The target was a ComGF family competence protein from Psychrobacillus.

Target sequence: MVLIMWSLYTTEKKVTDPQEVEWGLFIQYVEAYLNNVDSIMVQKSQPGIRFIKEGEEFDVEYASNVIRKQKNRLGNEPLLLNVQALKVSMEGQNITFFVTFFNGQQKEHTMYVTYSK

Starting binder: NNFSGFSEEAVKRYKKRRFEYLSKQRTKAHKEFVKKVEEDKELSDEEKEFVIYIADMLLYANIYKDYLERLQ

Predicted structure:
């Protein structure tokens, strides 16, 4: 009984970690966009990516302490908050996001890009 | 929590996505916990039913709490 109830407690604690939630939400959102893209590049003038999907241009990029999305260079959709720094690299079809948050914690995730053709 | 510079609609969409994601994570963790309880070799069937009942009630209460926080 004690061990199984401890497991319930630790599971709840893990799921409710605010930074893990924000990070997971960001990763899930971006991964959903990076299948069947027409093209993709790492941005040069600011940290981020630009991709074409179904004939439309998207940016996922660092701006003013957040990672935000734009569609056809319009709009301002928040994807991840409290971001101190973003670094993006790409090798082949693998894109890696390196994020530093204001609390000093660092997160890294590599995702696979698939092309429409 | 700083949404300065974003439209009300963008903020509402973000909070909705966060709530939905968190609900999915809670449901997934709940299913994994229930499986662990069902496979336990030392608990009686009655003890298993009780623990799963408590876990179910916590799941619903926590999702409701998240929903209320989303409205703020």
């Amino acid at each position: 009984m004690v061990l199984i109830m401890w497991s319930l407690y630790t599971t709840e604690k893990k799921v409710t970690d605010p930074q893990e939630v924000e990070w997971g939400l960001f990763i899930q959102y971006v991964e959903a966009y990076l299948n069947n893209v027409d093209s993709i590049m790492v941005q040069k003038s600011q940290p981020g990516i630009r991709f074409i999907k179904e004939g439309e241009e998207f940016d996922v990029e660092y701006a003013s302490n957040v990672i935000r999305k734009q569609k056809n260079r319009l709009g301002n959709e928040p994807l991840l908050l409290n971001v101190q720094a973003l670094k993006v690299s790409m090798e082949g079809q693998n894109i890696t996001f390196f994020v530093t948050f204001f609390n000093g914690q660092q997160k890294e995730h590599t995702m696979y890009v698939t092309y429409s053709k | 929590n700083n949404f300065s510079g974003f439209s009300e609609e963008a903020v509402k969409r973000y909070k909705k996505r966060r709530f939905e994601y968190l609900s999915k994570q809670r449901t997934k963790a709940h299913k994994e916990f229930v499986k662990k309880v069902e496979e336990d070799k030392e608990l009686s069937d009655e003890e298993k039913e009780f623990v799963i009942y408590i876990a179910d009630m916590l799941l619903y209460a926590n999702i409701y709490k998240d929903y209320l926080e989303r409205l703020q």

All structures and outcomes described here are model predictions, and none has been tested by experiment.

## Step 1: Positions 14 and 17

Y14E/R17Q, in the binder's first helix, was predicted to be highly damaging. Tyr14 had rested against target Leu25, Pro78, Leu79 and Leu81 and hydrogen-bonded to Glu22, whereas Glu14 made no stable contact. Arg17 had touched target Tyr29, formed a salt bridge with Glu77 and hydrogen-bonded to the Pro78 backbone; Gln17 only grazed Leu25. The binder's N-terminal loop also lost contacts. Adding an acid and removing a base near two target glutamates probably suited this surface poorly, and the starting design remained the baseline.

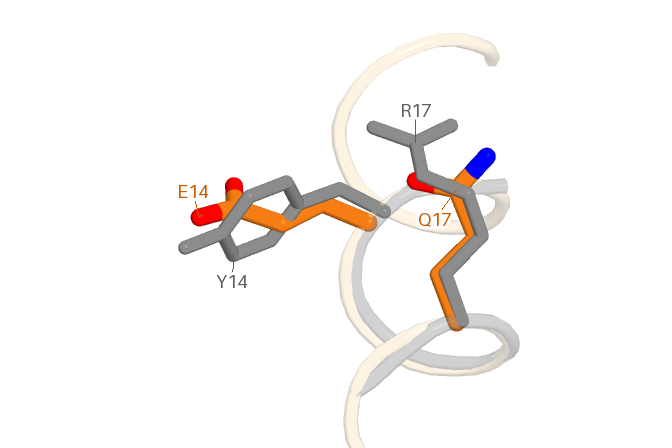
Y14E/R17Q, with the old binder laid onto the new pose and no target residue close enough to draw; close-ups show old side chains in gray, new ones in orange and target residues in blue. Throughout, dashed lines are the polar contacts of just the one model drawn; the text follows the consensus of the predictions, so the two can differ.

## Step 2: Positions 5 and 24

G5D/K24A was predicted to be neutral and was not kept. Binder Gly5, in the N-terminal loop, hydrogen-bonded to target Asn76 through its backbone, which Asp5 could do equally well. Neither lysine nor alanine at position 24 made a lasting contact with the target.

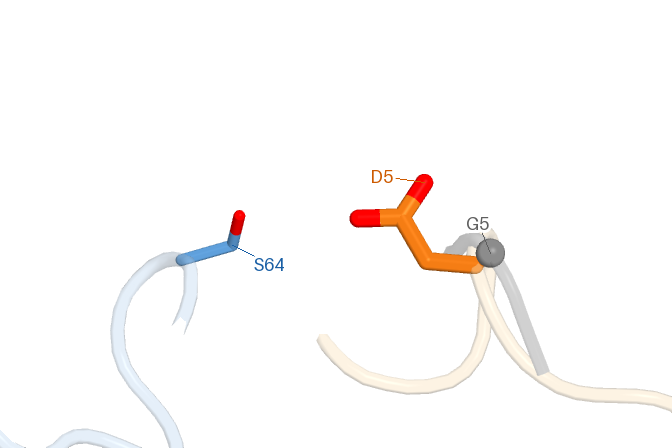
G5D beside target Ser64.

## Step 3: Positions 6 and 18

F6L/R18G was far inferior by the score and was discarded. Binder Phe6 had lain against target Val66, Asn76 and Pro78, while Arg18 had paired with Glu22 and touched Leu25. The variant could not be placed reliably on the target, so its contacts were unknown. Leucine offers less surface than phenylalanine, and glycine both removes a side chain and tends to destabilize a helix; either could have contributed.

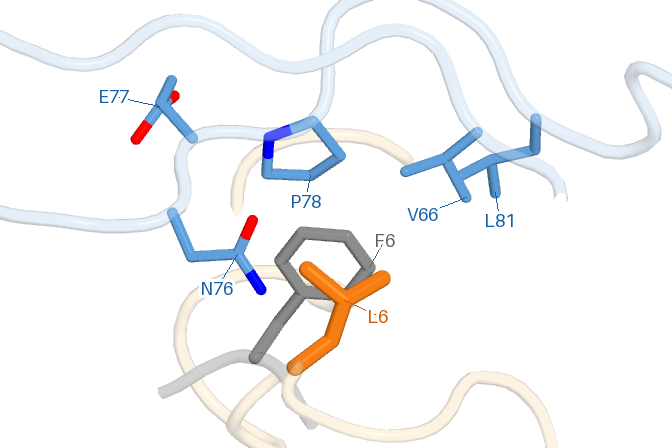
F6L with target Val66, Asn76, Pro78 and Leu81.

## Step 4: Positions 18 and 58

R18Y/L58R was predicted to be advantageous and became the baseline. Binder position 18 exchanged its salt bridge with target Glu22 for tyrosine packing against Val21 and Glu22. In the second helix, position 58 made the opposite trade, giving up nonpolar contact with target Leu8 for a salt bridge with Glu12.

Binder Arg26 and Asn62 lost their bonds to Glu12, and Tyr14 its hydrogen bond to Glu22, but Arg17 gained contact with target Leu25 and Leu22 with Val21. Broader packing and a new partner for Glu12 plausibly outweighed the losses, although neither mutation was tried alone.

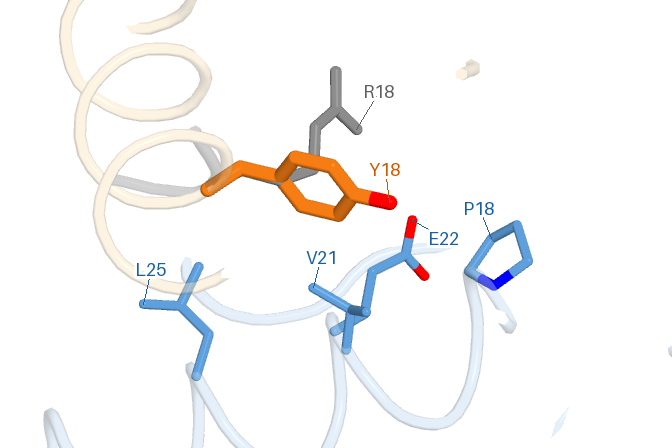
R18Y with target Pro18, Val21, Glu22 and Leu25.

## Step 5: Positions 14 and 43

Y14K/L43I was predicted to be tolerated, with no gain to displace the baseline. Binder Lys14 lost the tyrosine's contacts with target Leu25 and Leu81, but still touched Pro78 and Leu79 and added a salt bridge with Glu22. In the loop between the helices, Ile43 lost Leu43's contact with target Ile4. An aromatic ring thus seemed dispensable at position 14 when a long, positively charged chain replaced it.

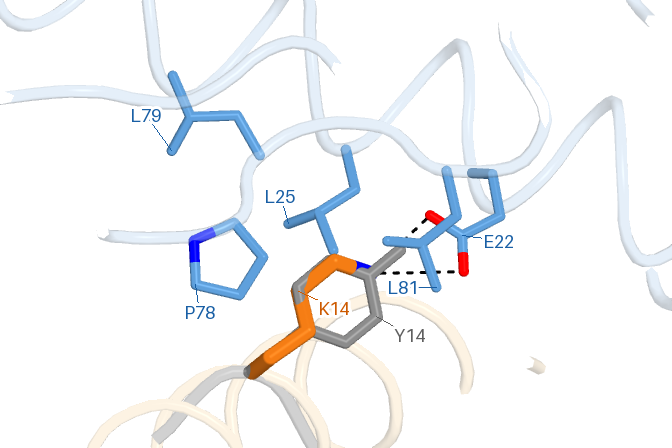
Y14K with target Glu22, Leu25, Pro78, Leu79 and Leu81.

## Step 6: Positions 21 and 26

The Y21Q/R26K variant was expected to be a much weaker binder and was dropped. Binder Tyr21 had covered target Val21, Gly24, Leu25 and Gln28, of which Gln21 reached only Val21. Glycine leaves an opening on a helix surface that a flat ring can fill, so losing the ring was a likely cost. Lys26 hydrogen-bonded to the target's Glu12 backbone, where Arg26 had only brushed Val15 and Thr16. Binder Lys65 also came near the like-charged target Lys13.

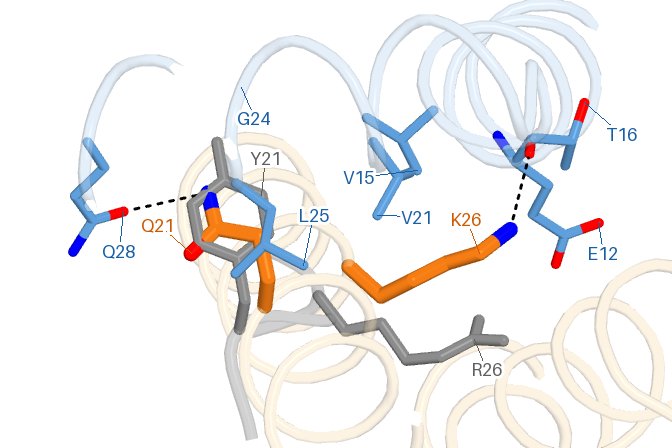
Y21Q/R26K with target Glu12, Val15, Val21, Gly24, Leu25 and Gln28.

## Step 7: Positions 1 and 14

N1D/Y14E was predicted to be strongly deleterious, and the baseline stood. No dependable binding arrangement emerged. Binder Asn1 had only skimmed target Leu81 and Asn82, which made Tyr14 the likelier source of the loss. As in step 1, glutamate would have brought negative charge to a nonpolar patch flanked by target Glu22 and Glu77.

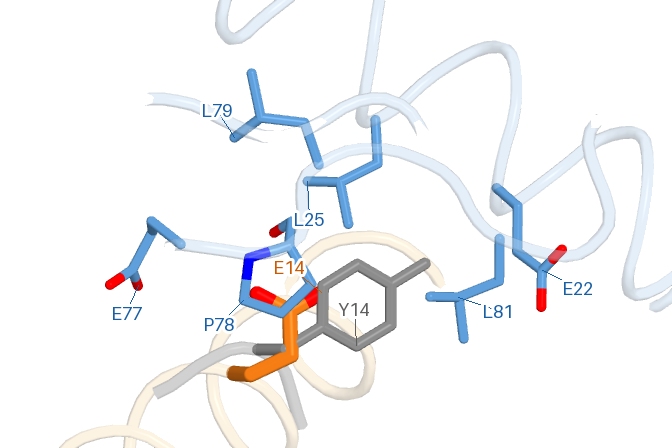
Y14E laid onto the earlier design's pose, with target Glu22, Leu25, Glu77, Pro78, Leu79 and Leu81.

## Step 8: Positions 3 and 43

By the score, F3M/L43P was greatly inferior, and it was set aside. Binder Met3 kept Phe3's contact with target Leu81 and added Pro78, while Pro43 no longer touched Ile4. The binder shifted on the target, pulling Tyr14 off Leu25 and Phe33 off Ile4 and Ser7. Because Ile43 had lost the same Ile4 contact without penalty, proline's constraint on the loop backbone was a more plausible cause, though F3M could not be excluded.

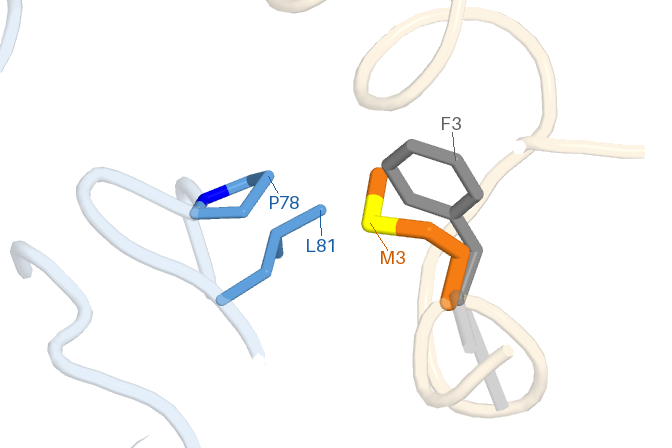
F3M with target Pro78 and Leu81.

## Step 9: Positions 2 and 29

N2P/A29V was predicted to be beneficial and was adopted as the baseline. Both positions had previously made only glancing contacts. Binder Pro2 now settled against target Leu81, and Val29, in the first helix, against Thr11 and Val15. Binder Leu22 and Arg26 also reached target Thr16, and Lys24 hydrogen-bonded to Gln28, although some packing near Ile4 and Ser7 was lost. Compact nonpolar side chains appeared to fill gaps at the interface, but their separate contributions were unresolved.

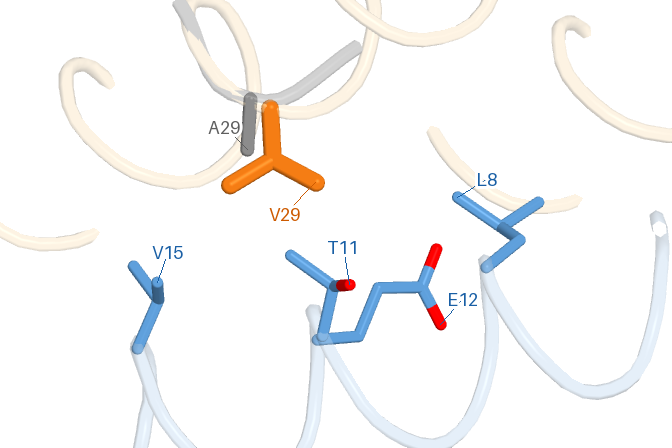
A29V with target Leu8, Thr11, Glu12 and Val15.

## Step 10: Positions 21 and 33

Y21I/F33V was predicted to be severely damaging and was rejected. The model found no convincing placement for this binder. Two rings had been removed from its first helix: Tyr21, over target Gly24 and its neighbors, and Phe33, against Ile4 and Leu8. The replacements were hydrophobic, but their shorter, β-branched side chains probably covered these surfaces poorly and favored the helix less.

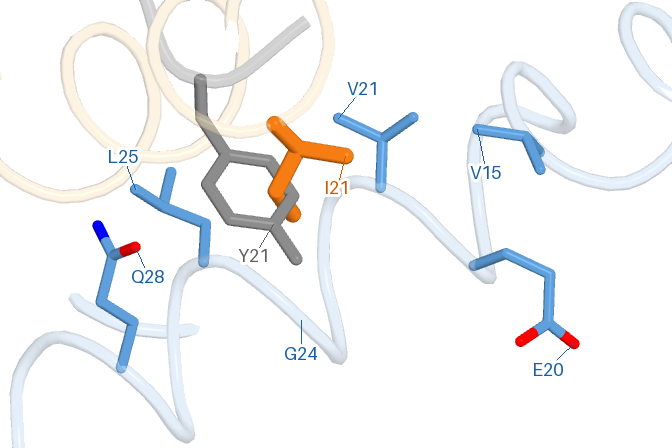
Y21I laid onto the earlier design's pose, with target Val21, Gly24, Leu25 and Gln28.

## Step 11: Positions 17 and 58

With R17H/R58Q, the design was expected to bind much more weakly, so the baseline was retained. Binder His17 kept contact with target Leu25 but lost Tyr29, the Glu77 salt bridge and the hydrogen bond to the Pro78 backbone. Gln58 lost the salt bridge with Glu12. Binder Arg26 took over that pairing without rescuing the design, which suggested that position 17 accounted for much of the loss.

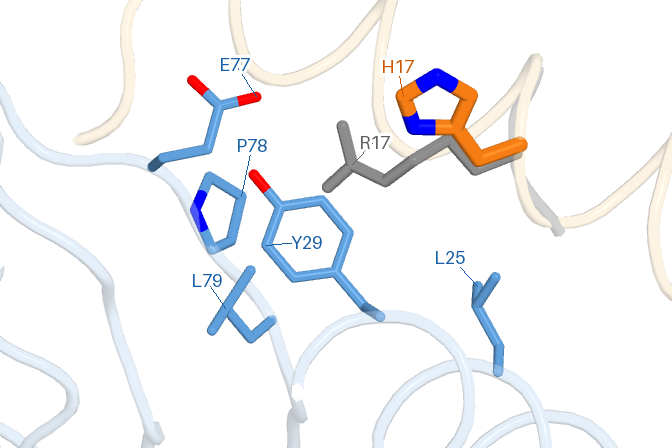
R17H with target Leu25, Tyr29, Glu77 and Pro78.

## Step 12: Positions 24 and 47

K24E/E47F was predicted to be neutral and was not carried forward. Binder Glu24 only grazed target Gln28, to which Lys24 had hydrogen-bonded. In the second helix, Phe47 touched target Met1 and Ile4, where Glu47 had touched Met1 alone. Meanwhile binder Lys36, Val37 and Val51 lost contacts along the same target helix, so the ring seemed to redistribute packing more than add to it.

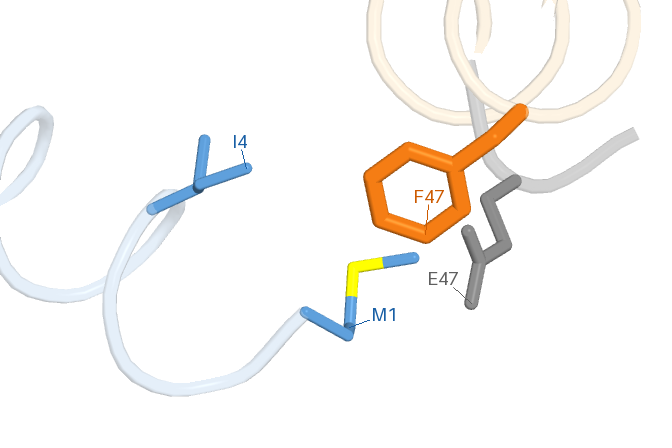
E47F with target Met1 and Ile4.

## Step 13: Positions 29 and 33

V29F/F33V was inferior by the score and left the baseline unchanged. Binder Phe29 added target Glu12 to the Thr11 and Val15 contacts of valine, while Val33 kept Leu8 but no longer reached Ile4. The binder's contacts with target Thr16 and the Lys24 bond to Gln28 also disappeared. Moving the bulk one helical turn may have left a gap at one site and crowded the other.

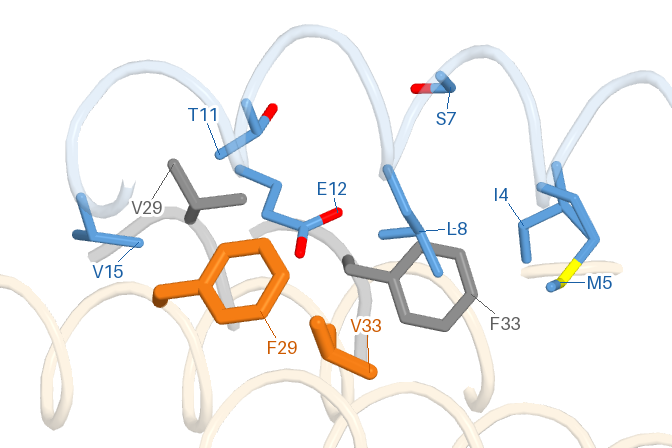
V29F/F33V with target Ile4, Leu8, Thr11, Glu12 and Val15.

## Step 14: Positions 18 and 55

Y18L/A55M was predicted to be markedly deleterious and was abandoned. Binder Leu18 touched target Glu22 and Leu25, whereas tyrosine had touched Val21 and Glu22. Met55 pressed against target Leu8, which Ala55 had scarcely reached. The Thr16 contacts and the Lys24 bond to Gln28 were again lost, but others formed, and these exchanges did not readily explain so large a decline.

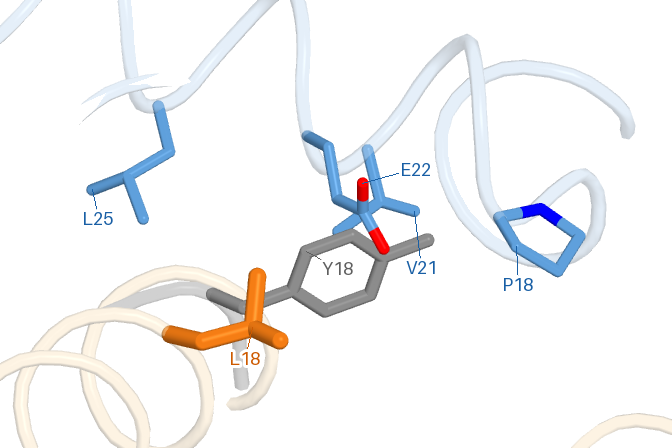
Y18L with target Pro18, Val21, Glu22 and Leu25.

## Step 15: Positions 36 and 62

The K36L/N62H variant was expected to be a weaker binder and was not retained. At binder position 36, a hydrogen bond to target Ser7 gave way to leucine packing on Ile4. His62 touched target Thr16, where Asn62 had been loosely near Glu12. Binder Gly5 and Lys24 also lost their hydrogen bonds, and the new packing may not have repaid these polar losses.

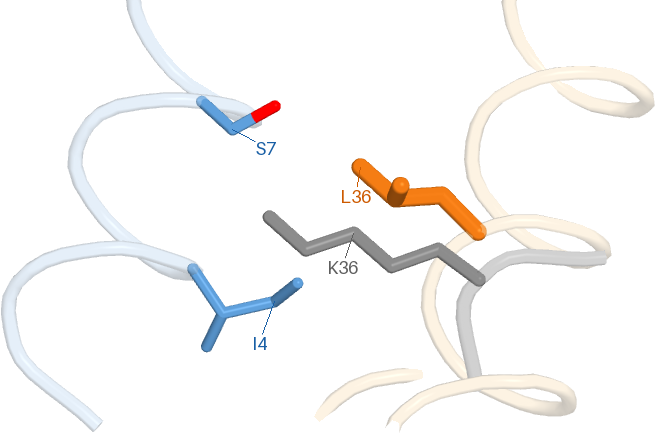
K36L with target Ile4 and Ser7.

## Step 16: Positions 14 and 21

Y14D/Y21K was predicted to be very damaging, and the baseline was kept. With both binder tyrosines gone from around target Leu25, no reliable complex was modelled. Asp14 presumably shared glutamate's charge mismatch, while flexible, charged Lys21 seemed a poor substitute for a ring lying over target Val21 and Gly24.

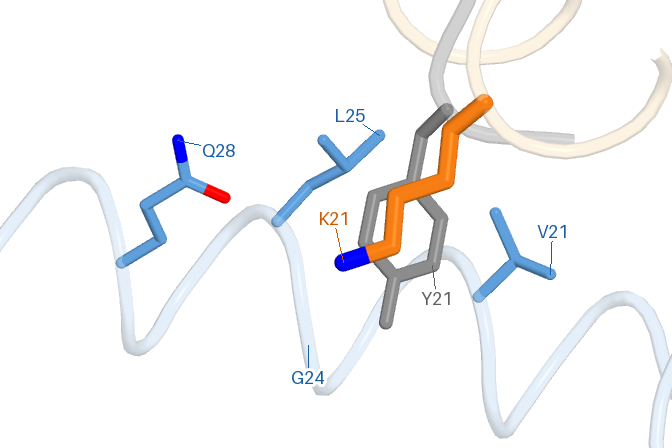
Y21K laid onto the earlier design's pose, with target Val21, Gly24, Leu25 and Gln28.

## Step 17: Positions 17 and 21

R17L/Y21Q proved far inferior by the score and was discarded. Binder Leu17 preserved packing on target Leu25 and Tyr29 but could not bond to Glu77 or the Pro78 backbone. Gln21 touched target Val21, Gly24 and Leu25, missing Gln28. Much of the footprint therefore survived, suggesting that arginine's polar bonds, tyrosine's broad face or both mattered beyond simple contact.

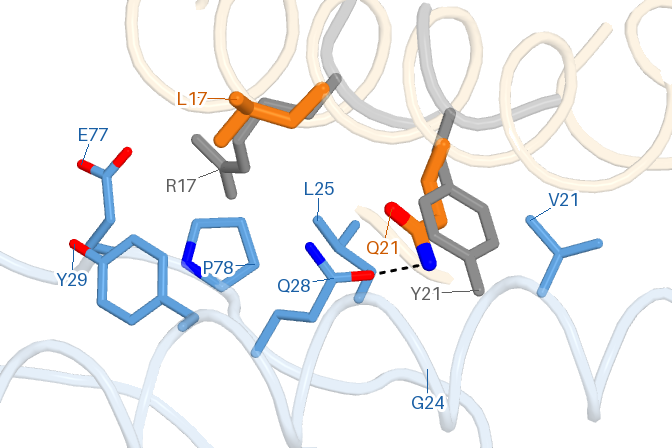
R17L/Y21Q with target Val21, Gly24, Leu25, Gln28, Tyr29, Glu77 and Pro78.

## What the predictions favor

The best design came from step 9 and carried N2P/R18Y/A29V/L58R. It was superior to the starting binder by the score, and its interface was modelled with confidence.

Final binder: NPFSGFSEEAVKRYKKRYFEYLSKQRTKVHKEFVKKVEEDKELSDEEKEFVIYIADMRLYANIYKDYLERLQ

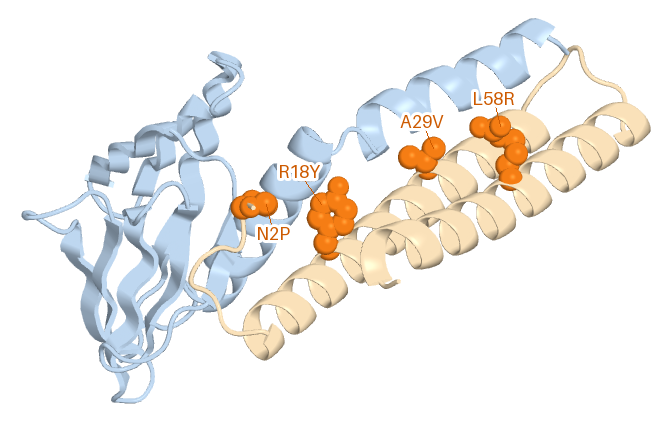
The final complex, with the target in pale blue, the binder in pale orange and side chains that differ from the start as orange spheres.

Because the mutations came in pairs, preferences at single positions remain inferences. The predictions favor an interface centered on binder positions 14, 17 and 21. Position 14 suits tyrosine or lysine against target Pro78 and Leu79, position 17 suits arginine reaching Glu77 and the Pro78 backbone, and position 21 suits tyrosine over Gly24 and Leu25.

Around this center, they favor aromatic rings at binder positions 6, 18 and 33, compact nonpolar residues at 2 and 29, and Arg58 opposite target Glu12. Positions 5, 24 and 47 appear more permissive. The changes to avoid are acids at 14, loss of the arginine at 17, smaller or nonaromatic side chains at 21 and 33, and possibly glycine at 18 or proline at 43.